# An antibody Fv against the helix and strand face of a DUF2110 protein

An arginine on a helix, surrounded by the antibody's heavy and light chains, marked this site on an archaeal DUF2110 family protein. The sequence used may represent only one domain. All structures and outcomes here came from computation, and no affinity was measured.

Target: MTSNQYVAIAWEGSREESLPLQAILRTEGYVFTVEENEDFISIEVQIENESIRQLRDDVDALLVHFSSLED

Starting design: VH: EVQLVQSGAEVKKPGASVKVSCKASGYTFSPDFFYWVRQAPGQGLEWIGEIFPQGGITNFNEKFKSRATLTVDTSTSTAYLELSSLRSEDTAVYYCARGVGMKYWGQGTLVTVSS VL: DIQMTQSPSSLSASVGDRVTITCKASQNIGSYLAWFQQKPGKAPKGLIYSASTLHSGVPSRFSGSGSGTDFTLTISSLQPEDFATYYCQQSDSDPLTFGQGTKVEIK

Here is the predicted structure of the unmutated complex.
Amino acid sequence: MTSNQYVAIAWEGSREESLPLQAILRTEGYVFTVEENEDFISIEVQIENESIRQLRDDVDALLVHFSSLED
Amino acid sequence: EVQLVQSGAEVKKPGASVKVSCKASGYTFSPDFFYWVRQAPGQGLEWIGEIFPQGGITNFNEKFKSRATLTVDTSTSTAYLELSSLRSEDTAVYYCARGVGMKYWGQGTLVTVSS
Amino acid sequence: DIQMTQSPSSLSASVGDRVTITCKASQNIGSYLAWFQQKPGKAPKGLIYSASTLHSGVPSRFSGSGSGTDFTLTISSLQPEDFATYYCQQSDSDPLTFGQGTKVEIK
Repeated sequence: MTSNQYVAIAWEGSREESLPLQAILRTEGYVFTVEENEDFISIEVQIENESIRQLRDDVDALLVHFSSLED
Repeated sequence: EVQLVQSGAEVKKPGASVKVSCKASGYTFSPDFFYWVRQAPGQGLEWIGEIFPQGGITNFNEKFKSRATLTVDTSTSTAYLELSSLRSEDTAVYYCARGVGMKYWGQGTLVTVSS
Repeated sequence: DIQMTQSPSSLSASVGDRVTITCKASQNIGSYLAWFQQKPGKAPKGLIYSASTLHSGVPSRFSGSGSGTDFTLTISSLQPEDFATYYCQQSDSDPLTFGQGTKVEIK
């Protein structure tokens, strides 16, 4: 059995909005996928960690990045 | 804007169960943890547990683990706390919360347990 | 469980005063500490996360400091709307635990 817990966080938006997010995700080393649709970009970020505390921290860090792009 | 809207107040007898709902709206992204916290009258805050909607990963305060059930209906963005074998000591306002550092809180659901 | 002890339990202060509330953890929690404000009859509201980071929309008169076991919430110039109970909360170890609260009353 694996020792890690796994969550996925989804983001959708325009290509223009997605570019700075994708750059942050690469720089910070997140595992993510990008799917381009007719009118929007879908991004799914995969977060894996051994402990629930670290998982909360990783999720919160990602949400801060999402929030900064809305400003 | 992020909003958490909880179900209405409940009055229960000892030994019964209660199920509180928490509907999230206004997110541009999902999922995020749902946290549950309660506050007895005139008392401080007590963490009950949390659930991550996708995959159903749950984490409980051991005090509640045998009596509490957390679920999420992802199609409606609604989290549920069910607390069984209620006692008068369970009388409290029950809150859901979300976001970085529990930034966003529901309005609270008063559950009164009396004989 | 990590015990969070706040000081003082209550205080009275005048508008314009500098108010300091402390929170002590029973073990090192790094910077995994949040501060909340709760007004009577209302849900708590997040003020600060990661010990010192202010949530957006929170007035700049609020600040947090500390790491490890000793943490401080400061209100640099108390306003009438700051009458509330303040809680600290650690998220380093399960169960997540809150301080017992500090009630701030305006003279």

Numbering runs sequentially along each chain, not by an antibody scheme. Binder residues are labelled heavy or light, and unlabelled residues belong to the target. Each round modified the best design so far, called the reference, and was compared with it.

## Arg56 and the margins of the site

Round 1 combined heavy N59K with light D94R, and computationally the variant bound far less favorably than the reference. Heavy Asn59 had rested against Ile52, and light Asp94 had formed a salt bridge with Arg56. The variant could not be placed reliably, though added positive charge near an arginine was a plausible liability.

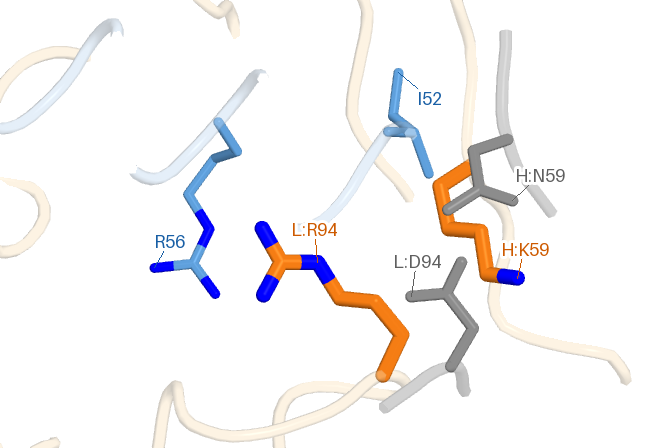
Light D94R and heavy N59K beside Ile52 and Arg56, with old side chains gray, new ones orange and target residues blue. Throughout, dashed lines are the polar contacts of just the one model drawn; the text counts only contacts that most of the models share.

In round 2, heavy Q54N with heavy I57L seemed not to matter for predicted binding. Heavy Asn54 hydrogen-bonded to the Ala8 backbone, which the glutamine had only grazed, and heavy Leu57 kept the contact with Gln5. Heavy Phe29 traded Leu63 for Trp11, and heavy Phe52 reached Ala8 and Ile9, with no net benefit.

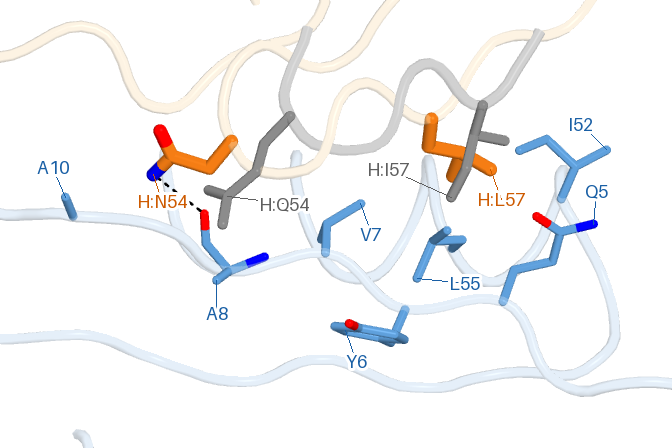
Heavy I57L and Q54N near Gln5, Val7, Ala8 and Ala10.

With heavy T28I and light D94I in round 3, predicted engagement waned sharply. The replacements removed side chains that had hydrogen-bonded to Glu70 and paired with Arg56, respectively. No dependable pose emerged, and either could have been responsible.

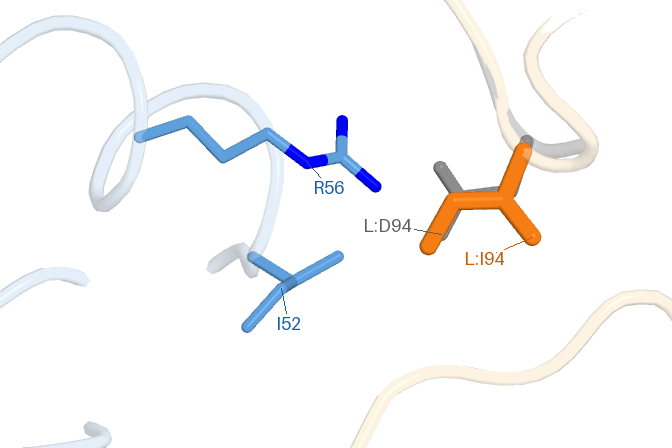
Light D94I near Ile52 and Arg56, with the variant laid onto the earlier design's pose.

Round 4, light D94V alone, was a large predicted setback, again without a trustworthy pose. Valine cannot pair with Arg56, and neither could the arginine or isoleucine tried before it. The starting interface therefore appeared to depend on this aspartate.

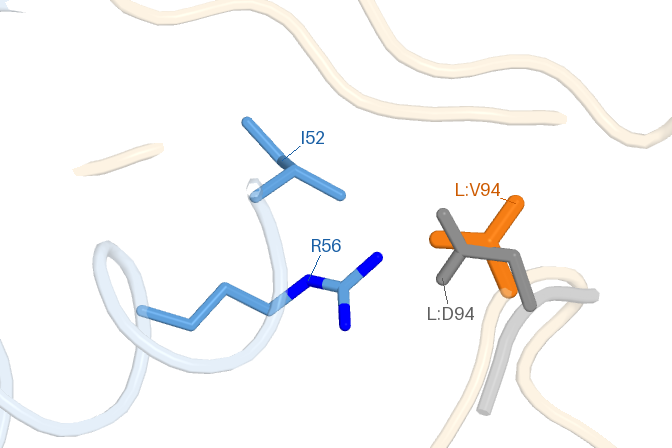
Light D94V near Ile52 and Arg56, with the variant laid onto the earlier design's pose.

## The heavy-chain loops between helix and strands

Round 5 tried heavy P31Y with light D94V, and modelled binding dropped. Heavy Pro31 had made no steady contact, while the valine again removed the salt bridge to Arg56. The fall was milder than with valine alone, but the uncertain pose left the tyrosine's role unexplained.

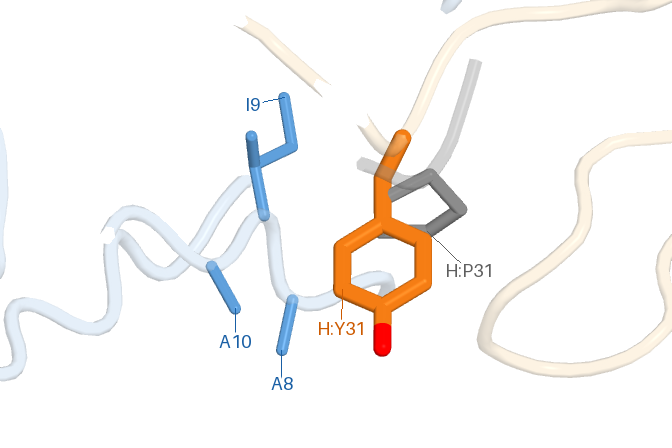
Heavy P31Y beside Ala8, Ile9 and Ala10.

In round 6, the binder carrying heavy F52L and light Y32L was computed to bind less favorably. Heavy Phe52 had touched Val7, and light Tyr32 had lain against Arg53 and Asp57, hydrogen-bonding to the latter. Leucine cannot supply that bond, although without a reliable pose the cause stayed open.

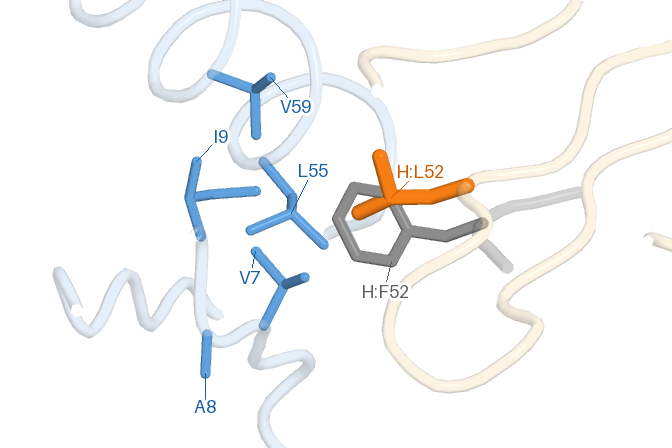
Heavy F52L among Val7, Ile9, Leu55 and Val59.

Round 7's heavy I57L and heavy G101Q seemed to make no difference to predicted binding. The leucine again met Gln5, and the glutamine hydrogen-bonded through backbone and side chain to Asp60, which glycine had scarcely reached. Losses may have offset this: heavy Phe29 left Leu63, heavy Val100 left Val64, and heavy Ser30 lost its backbone bond to Ala10. The starting design remained the reference.

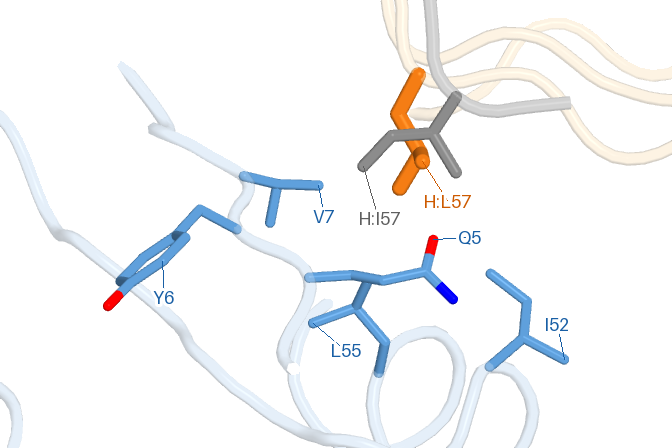
Heavy I57L near Gln5, Val7, Ile52 and Leu55.

With heavy P31F and heavy G55S in round 8, predicted engagement intensified greatly, and both were carried forward. Where proline had found no steady partner, heavy Phe31 nestled against Ile9, Val59, Leu63 and Phe66, a hydrophobic patch spanning strand and helix. Heavy position 55 made no steady contact before or after, so burial of the ring was the likelier explanation, though it was not tested alone. The gain came despite lost contacts with Gln5, Val64 and the Ala10 backbone.

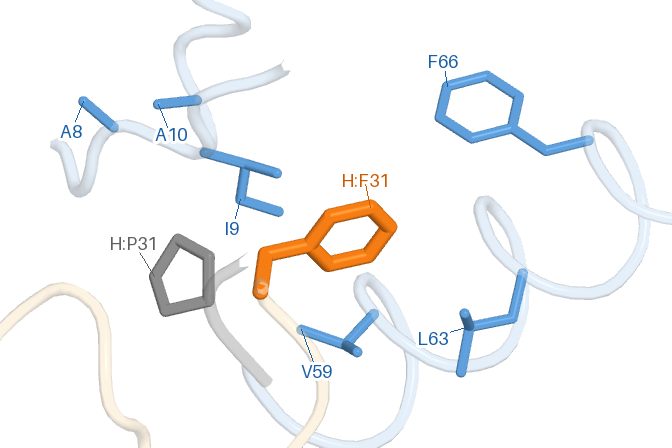
Heavy P31F among Ile9, Val59, Leu63 and Phe66.

## Light CDR3 and heavy CDR2

Round 9, light P95S, was a predicted improvement and became the reference. Neither proline nor serine made steady contact with the target. However, the backbone of light Ser91 gained a hydrogen bond to Arg56, heavy Tyr35 settled against that arginine, and heavy Val100 regained Val64. Removing proline may have let the loop fit better. Notably, the light Asp94 salt bridge disappeared, so it was dispensable in this setting.

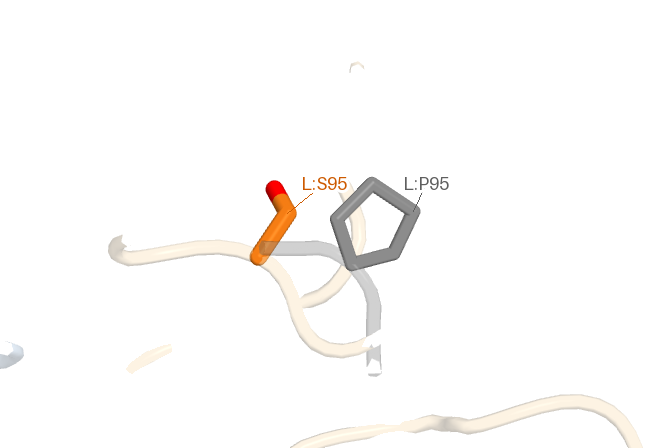
Light P95S, with no target residue close enough to be drawn.

Round 10 tried heavy F52D with heavy N59D, and modelled binding dropped steeply. Heavy Phe52 had by now covered Val7, Ile9 and Val59, whereas the aspartate met only Leu55. Heavy Asp59 stayed against Ile52. Both charges thus faced hydrophobic side chains, probably shedding water without finding a compensating partner.

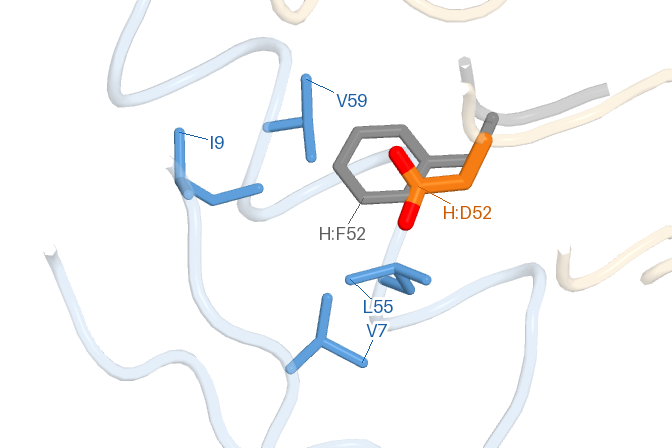
Heavy F52D near Val7, Ile9, Leu55 and Val59.

In round 11, the binder carrying heavy Q54V bound less favorably in the computation. The glutamine had touched Ile9 and hydrogen-bonded to the Ala10 backbone, while valine touched Val7 instead. Heavy Phe29 also lost Trp11 and Leu21, and heavy Asp32 approached the like-charged Asp60. Together with the tolerated asparagine in round 2, this suggested that the strand backbone suited an amide partner.

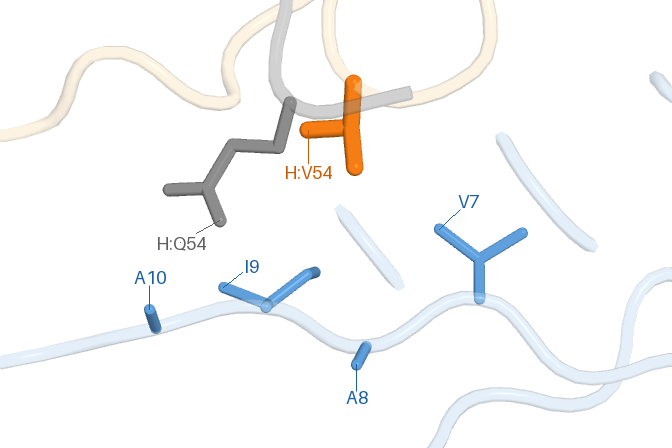
Heavy Q54V beside Val7, Ala8, Ile9 and Ala10.

Round 12's heavy F52L and light S93T seemed to help predicted binding, and both entered the reference. Heavy Leu52 gave up Val7 and Ile9, kept Val59 and added Leu55, while heavy Ile57 came to cover Val7 and Leu55. Light Thr93 preserved the serine's backbone bond to Arg56. Closer hydrophobic packing was a plausible cause, but the same leucine had been part of round 6's setback, with a different partner and background, and was never isolated.

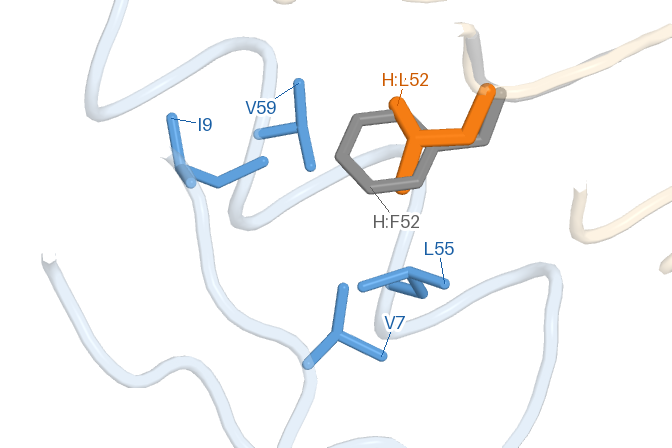
Heavy F52L among Val7, Ile9, Leu55 and Val59.

## The pocket around Arg56 and the Phe66 patch

With heavy E50Q and heavy S55L in round 13, predicted engagement waned. Heavy Glu50 had formed a salt bridge with Arg56, which the neutral glutamine only brushed. Heavy Leu55 pressed against Val7 more than serine had, but heavy Ile57 lost that contact. The missing charge pair was the likelier cost, despite a new hydrogen bond from light Tyr32 to Arg53.

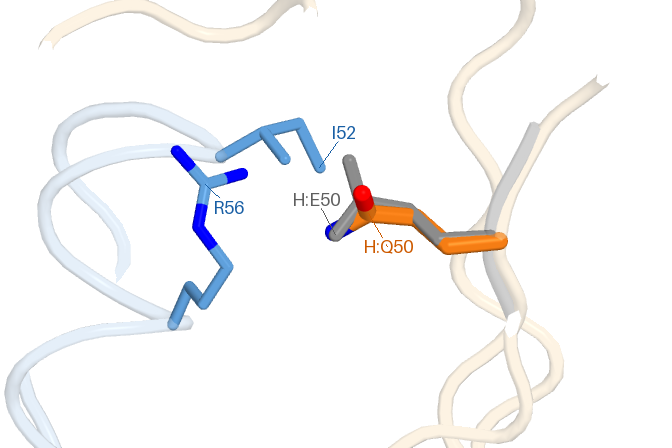
Heavy E50Q beside Ile52 and Arg56.

Round 14, heavy Y35H with heavy V100I, was a large predicted setback. The tyrosine had lain against Arg56, but the smaller histidine made no steady contact. The isoleucine kept Leu63 and Val64 while losing Asp60. Heavy Leu52 also left Val59, and light Asp94 lost its bond to the Arg53 backbone, suggesting a wider disturbance that either replacement could have caused.

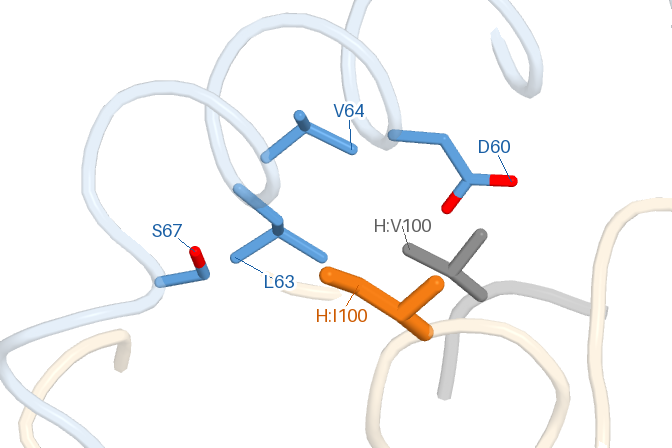
Heavy V100I near Asp60, Leu63, Val64 and Ser67.

Round 15 tried the reversions heavy F31P and heavy L52F, and modelled binding fell steeply. Proline retained only Ile9, giving up Val59, Leu62, Leu63 and Phe66. Heavy Phe52 kept Val59 and exchanged Leu55 for Val7, which heavy Ile57 lost. The result supported the value of filling the hydrophobic patch without separating the two positions.

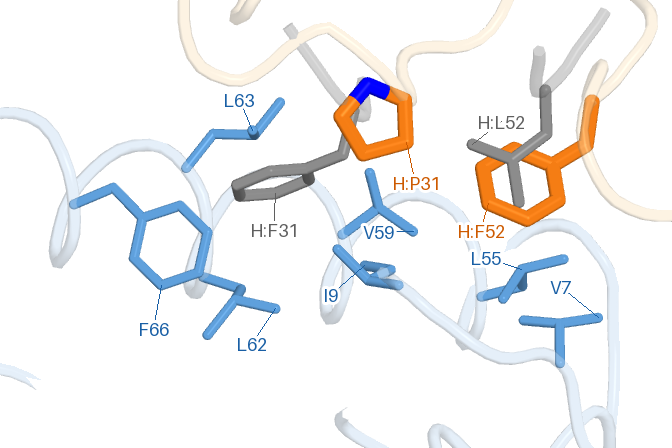
Heavy F31P and L52F near Val7, Ile9, Leu55, Val59, Leu63 and Phe66.

In round 16, the binder carrying light L96D was computed to bind less favorably. The aspartate replaced leucine's packing against Arg56 with a salt bridge. However, light Ser91 and light Thr93 lost their backbone bonds to Arg56, and light Asp94 lost its bond to Arg53. The new charge pair apparently could not repay the disrupted network.

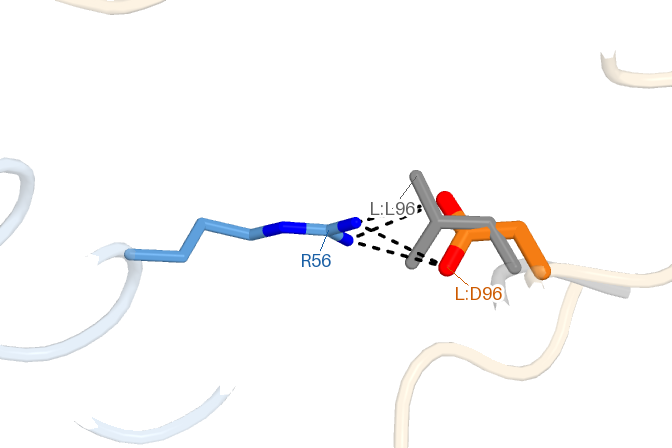
Light L96D beside Arg56.

Round 17's heavy F31Y and light D92E seemed to hurt predicted binding badly. The tyrosine touched Ile9 and Ala10 but abandoned the helix, perhaps because its hydroxyl was costly to bury. The longer glutamate scarcely met Arg53, losing the aspartate's salt bridge and backbone bond. Hydrogen bonds from heavy Thr28 to Glu70 and heavy Gln54 to Ala10 also vanished. Both replacements were chemically conservative, and both lost key contacts.

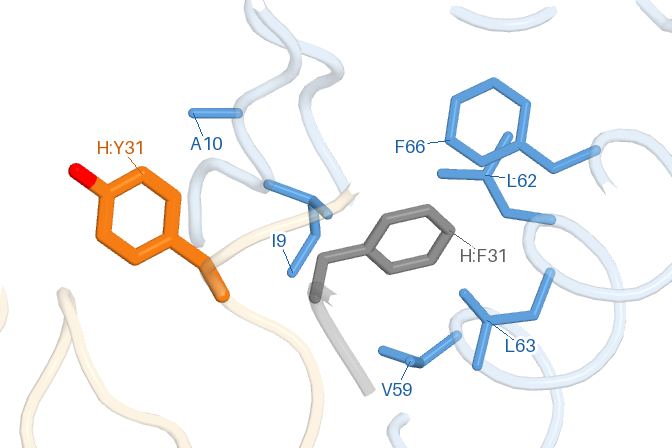
Heavy F31Y near Ile9, Ala10, Val59, Leu62, Leu63 and Phe66.

## What the target wants from a binder

The best design came from round 12 and carried heavy P31F, F52L and G55S with light S93T and P95S. Its interface was modelled with confidence, and it was predicted to bind far better than the start.

Final design: VH: EVQLVQSGAEVKKPGASVKVSCKASGYTFSFDFFYWVRQAPGQGLEWIGEILPQSGITNFNEKFKSRATLTVDTSTSTAYLELSSLRSEDTAVYYCARGVGMKYWGQGTLVTVSS VL: DIQMTQSPSSLSASVGDRVTITCKASQNIGSYLAWFQQKPGKAPKGLIYSASTLHSGVPSRFSGSGSGTDFTLTISSLQPEDFATYYCQQSDTDSLTFGQGTKVEIK

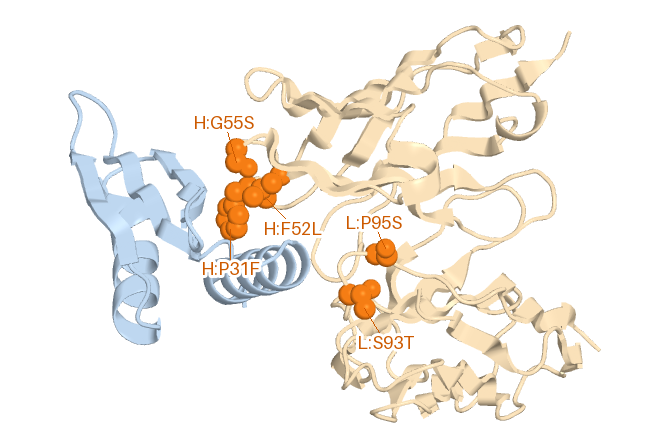
The whole final complex, with the target pale blue, the binder pale orange and side chains that differ from the start as orange spheres.

The predictions favored hydrophobic filling between strand and helix: phenylalanine at heavy 31 against Ile9, Val59, Leu62, Leu63 and Phe66, and leucine at heavy 52 with isoleucine at heavy 57 over Val7, Leu55 and Val59. Heavy Phe29, Phe33 and Val100 extended that cover, with an amide at heavy 54 bonding to the strand backbone.

Around Arg56, they favored an acid at heavy 50, packing from heavy Tyr35 and light Leu96, and backbone hydrogen bonds from light CDR3 with serine at light 95. Light Asp92, Asp94 and Tyr32 held neighboring Arg53 and Asp57, and heavy Thr28 held Glu70.

They argued against valine at light 94 or heavy 54 and an extra acid at light 96. Less certainly, because these came in pairs, they disfavored charges facing the hydrophobic surface, proline or tyrosine at heavy 31, and a longer acid at light 92.